# Designing a minibinder for a RelA/SpoT domain-containing protein

The target is a RelA/SpoT domain-containing protein from Lactobacillaceae.

Target sequence: MDFNFETLPQQMHDIAGIRIIVRFEDDIVAMERRLEKQPDIKVLQRKDYVTRPKSNGYRSLHLILAVPVYLAAGVKAVTVEMQIRTIAMNFWASLEHELSYKKNVQHQAELRQELVEKAQLVHQLDQDMNDIKNQIRSEESDSMS

Starting binder: MDDEKIEFRIEITVRASDDDGPKRFQFYFDEDAEDNEKGPERDPGFIRFALKLFAAYKEGGRKDPDELFEELKEAYKRFQ

Nothing here is measured: every structure and every effect on binding is a prediction.

## The first strand and the second helix

The first variant, K5E/E11L, appears in the model to impair binding. It yields no reliable complex, so its contacts are unknown. Binder K5 only grazes target R34, whereas E11 pairs with target R19 through both its backbone and a salt bridge. Leucine cannot form that bridge, which may explain the setback.

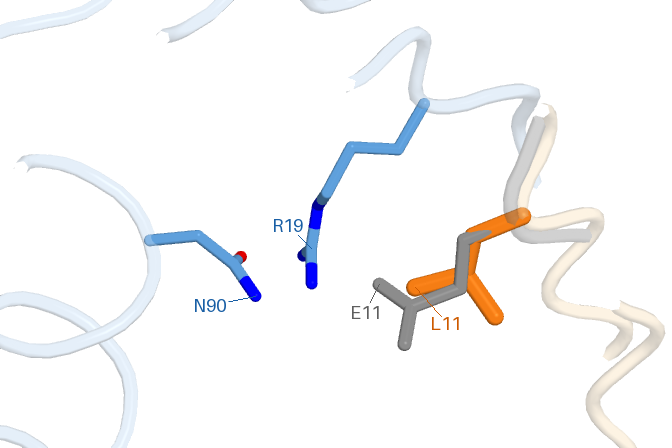
E11L is shown with target R19 and N90, with the old side chain gray, the new one orange and target residues blue. Throughout, dashed lines are the polar contacts of just the one model drawn; the description keeps to bonds found in a majority of the models.

F29N/E59A moves predicted binding essentially nowhere and is set aside. Binder position 29 makes no lasting contact either way. Alanine gives up E59's salt bridge to target K76 and most of its packing, while binder K58 picks up target V78. That bridge therefore seems dispensable.

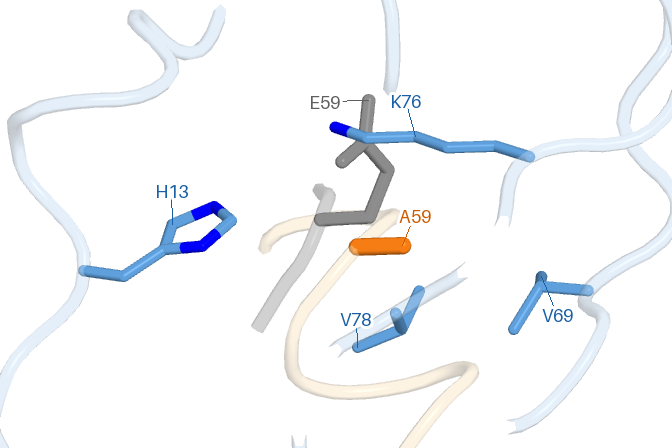
E59A is shown with target H13, V69, K76 and V78.

R15M/E59Y is classed as lowering predicted affinity, with no dependable pose. Binder R15 originally rests against target D14, and E59 against K76 and V78. Since alanine is tolerated at 59, the tyrosine's bulk or the missing arginine is a likelier cause than the lost glutamate.

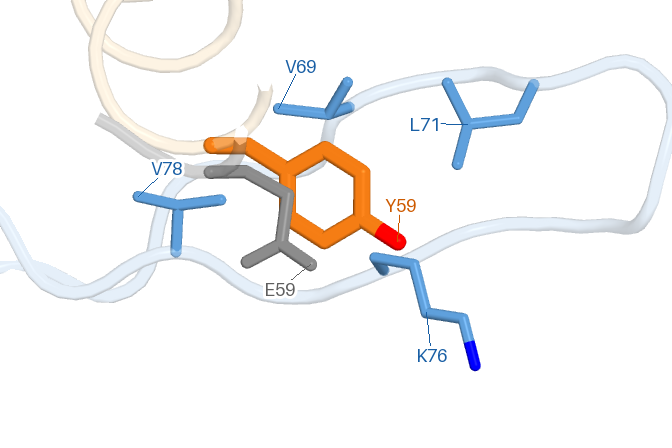
E59Y is shown with target V69, L71, K76 and V78.

D43Q/R48N, in the binder's second helix, is predicted to favor binding and becomes the best design so far. Q43 hydrogen-bonds to target R34 in place of a salt bridge. N48 keeps contact with target Q38 and trades the bridge to D40 for hydrogen bonds to both. Neutral amides seem to suit this polar patch, though neither edit is tested alone.

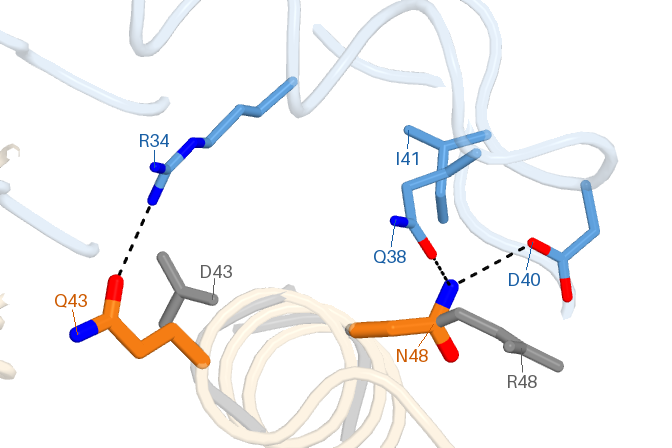
R48N and D43Q are shown with target R34, Q38, D40 and I41.

## Strand pairing and the flanking loops

The computed affinity of F8D/E11Y comes out far behind that of the best design so far. Binder F8 lies on the hydrophobic target residues I20, V22 and M31; aspartate instead forms a salt bridge with R23. The strand slips, so that Y11 pairs with target I21 and binder T13 takes over R19. Binder I6 also loses target D27 and A30. Removing a hydrophobic anchor and a charge pair together probably frees the strand to change register.

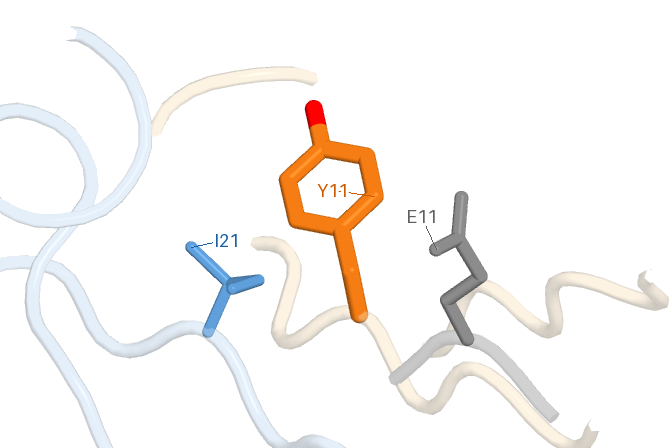
E11Y is shown with target I21, with the old binder laid onto the new pose.

Modeling K5F/E31P leaves binding about the same, and neither edit is kept. F5 merely brushes target R34, and binder position 31 has no steady partner before or after. Both sites appear peripheral.

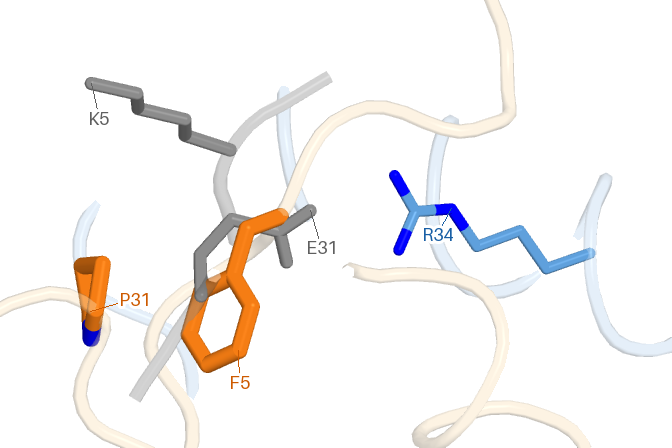
K5F and E31P are shown with target R34.

E11S/K52R pushes predicted binding downward. Serine keeps the backbone pairing with target R19 but loses the salt bridge and packing. R52 retains the bridge to target D40, while moving from V67 and P68 toward Q38 and I41. The pose shifts, and binder Q43 and N48 lose their hydrogen bonds. Either edit could be responsible, although this is another setback that involves replacing E11.

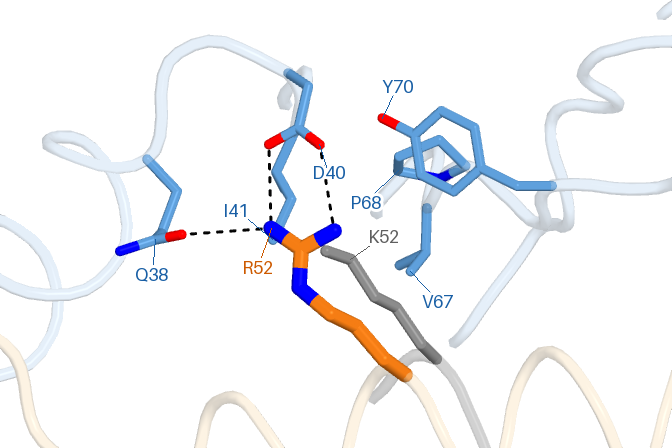
K52R is shown with target Q38, D40, I41, V67, P68 and Y70.

For D2N/R24V, the prediction is neutral, so the best design so far stands. Binder position 2 has no stable contact in either form. Valine removes the positive charge of binder R24 from beside target R19, but any repulsion there seems too weak to matter.

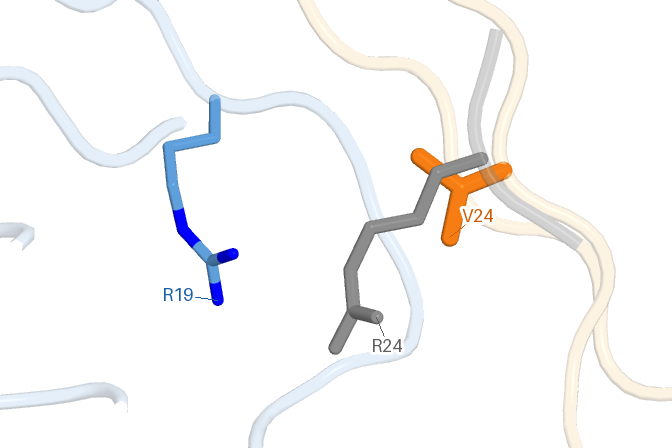
R24V is shown with target R19.

## The helix face and its polar rim

N48F/E59N is expected to disfavor binding. F48 lies against target R34, L35 and Q38 but cannot make asparagine's hydrogen bonds, and binder Q43 loses its own to R34. N59 still touches target K76 and V78, with a hydrogen bond replacing the salt bridge. Given the tolerance for alanine at 59, the ring at 48 is the likelier cause.

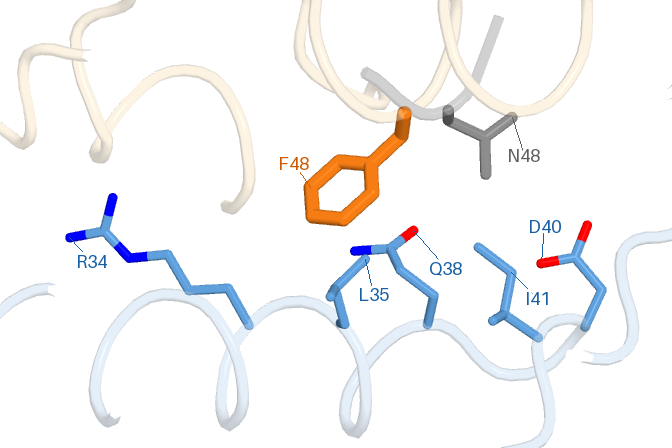
N48F is shown with target R34, L35, Q38, D40 and I41.

Set against the best design so far, I10W/F54Y falls far behind in predicted affinity and gives no trustworthy complex. Binder I10 and F54 both pack against target I18, and F54 also covers A16, G17 and V80. Enlarging both may overcrowd this spot, and the tyrosine hydroxyl may lack a partner.

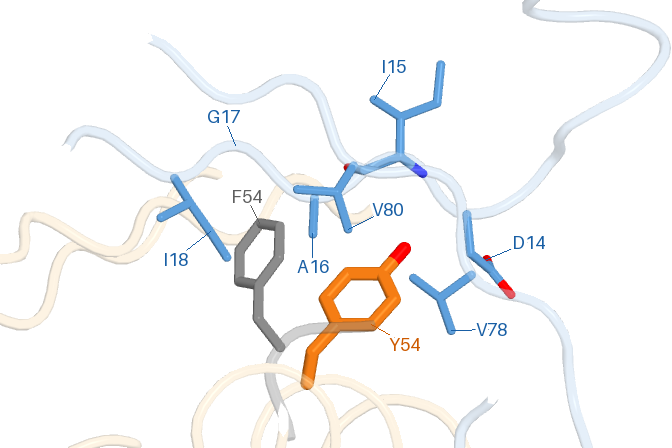
F54Y is shown with target D14, I15, A16, G17, I18, V78 and V80.

S17A/P44Q appears to enhance binding in the model, and both edits are carried forward. Binder position 17 stays clear of the target. P44 scarcely reaches target Q38, whereas Q44 packs against R34 and makes a backbone hydrogen bond with Q38. The contacts point to Q44, whose longer side chain and backbone NH offer what proline lacks, but the edits are not separated.

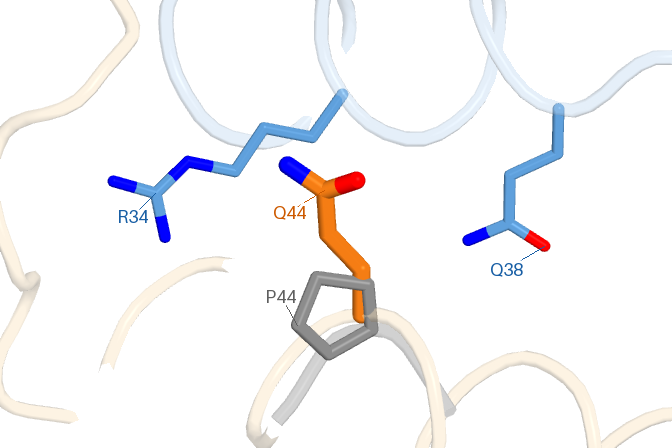
P44Q is shown with target R34 and Q38.

P40Q/L51F sends computed binding downward. Binder position 40 loses only a glancing contact with target R34. L51 sits among target I18, L65, V67 and M82; phenylalanine keeps these and adds L35 and I41. Elsewhere, binder E31 loses a salt bridge to target R137. The wider contact brings no net gain, perhaps because leucine already fills the pocket.

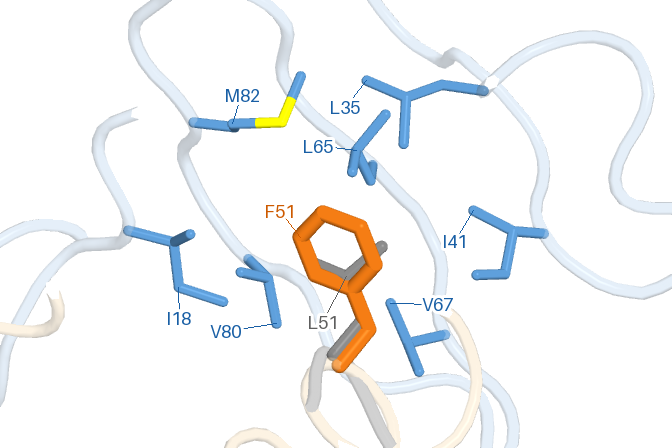
L51F is shown with target I18, L35, I41, L65, V67, V80 and M82.

## The hydrophobic center and its edges

E7P/F54L is classed as raising predicted affinity and becomes the best design so far. P7 still packs against target R23, without the salt bridge, and may stiffen the loop entering the first strand. L54 keeps target A16, G17 and I18 but releases V80. Binder R15 trades its contacts with target D14 for backbone pairing with I15. A smaller residue at 54 may let the strand settle closer, though the credit belongs to the pair.

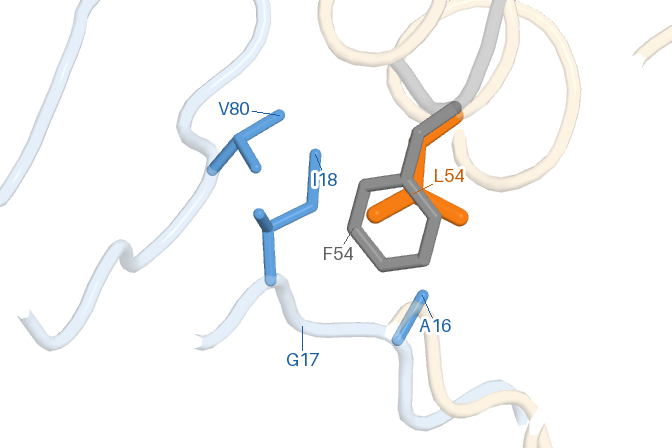
F54L is shown with target A16, G17, I18 and V80.

I10F/N48Y is predicted to disfavor binding strongly. F10 keeps target I20 but loses I18. Y48 spreads over target Q38, D40 and I41, hydrogen-bonding to D40 instead of Q38. The binder's N-terminal loop also loses contacts with target D27, R33 and R34. Rings at both positions have accompanied earlier setbacks, which suggests that the extra bulk disturbs the fit.

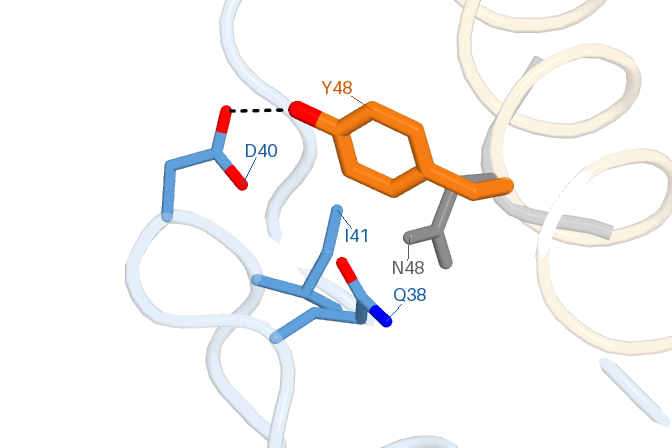
N48Y is shown with target Q38, D40 and I41.

E4L/K58R comes out about even in predicted affinity and is not adopted. Leucine gives up binder E4's backbone hydrogen bond to target R34 and its salt bridge to R137. R58 keeps the bond to the backbone of target T79 and gains further hydrogen bonding to that residue, but stops packing against A16 and V78. These edge contacts may matter little, or the changes may cancel.

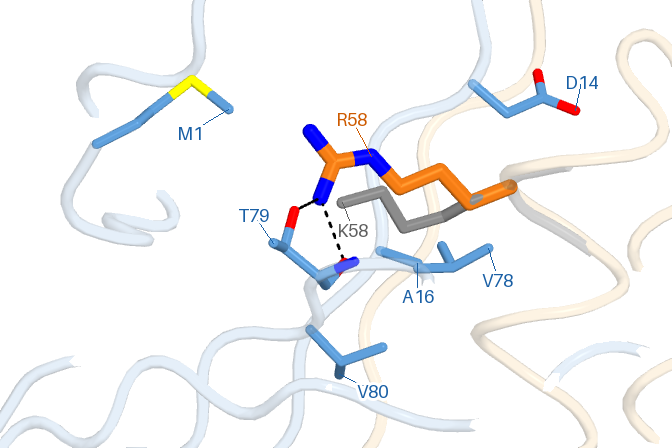
K58R is shown with target M1, D14, A16, V78, T79 and V80.

The model suggests that L51F/A55L impairs binding severely, and no credible pose emerges. Binder L51 and A55 sit one helical turn apart, both against target V67, with A55 also on V78. Enlarging them together probably keeps the helix from seating. The loss is greater than with P40Q/L51F, hinting that position 55 has little spare room.

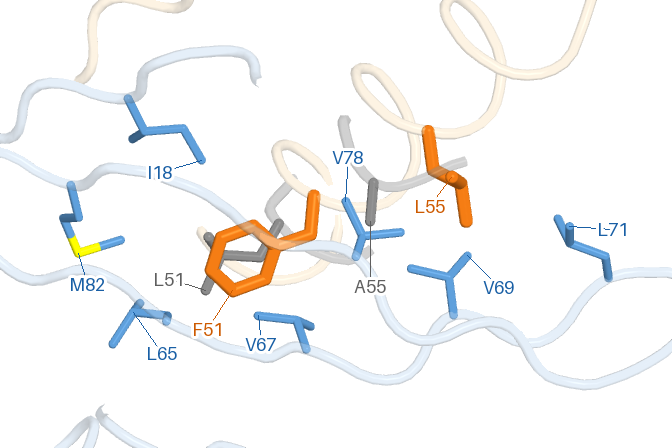
L51F and A55L are shown with target I18, L65, V67, V69, L71, V78 and M82.

## What the target wants from a binder

The best design overall carries E7P/S17A/D43Q/P44Q/R48N/F54L. It has a confidently modeled interface and is predicted to bind far better than the start.

Final binder: MDDEKIPFRIEITVRAADDDGPKRFQFYFDEDAEDNEKGPERQQGFINFALKLLAAYKEGGRKDPDELFEELKEAYKRFQ

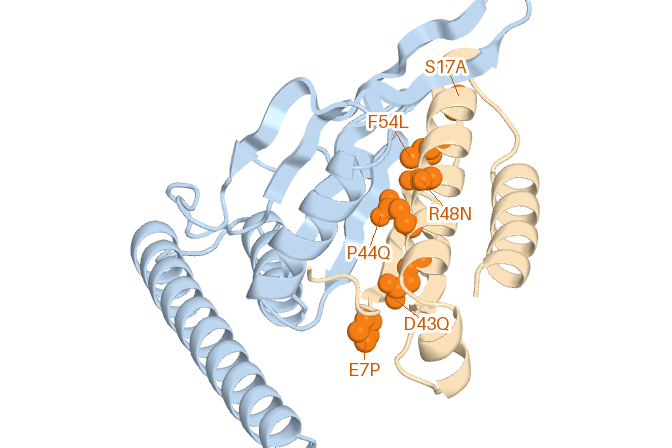
The final complex shows the target in pale blue and the binder in pale orange, with side chains that differ from the start as orange spheres.

The predictions favor a binder strand that pairs with the target's backbone from I15 to I21. Binder F8 covers target I20 and M31, I10 and I12 meet I18, and E11 bridges to R19. Every variant replacing E11 fares worse, although each carries a second edit.

On the helix, they favor modest hydrophobic side chains: L51 in the pocket around target L65, V67 and M82, L54 over G17 and I18, and a small A55 against V67 and V78. At the polar rim, they favor the amides Q43, Q44 and N48 facing target R34 and Q38, with binder K52 bridging to D40.

Binder positions 2, 4, 5, 24, 29, 31 and 58 tolerate the changes tried, and 59 tolerates alanine. The predictions argue against a charge at 8, aromatic rings at 10, 48 or 51, and added bulk at 54 or 55. Because all edits come in pairs, these preferences are inferences, but they agree that a close fit does more for this target than larger side chains.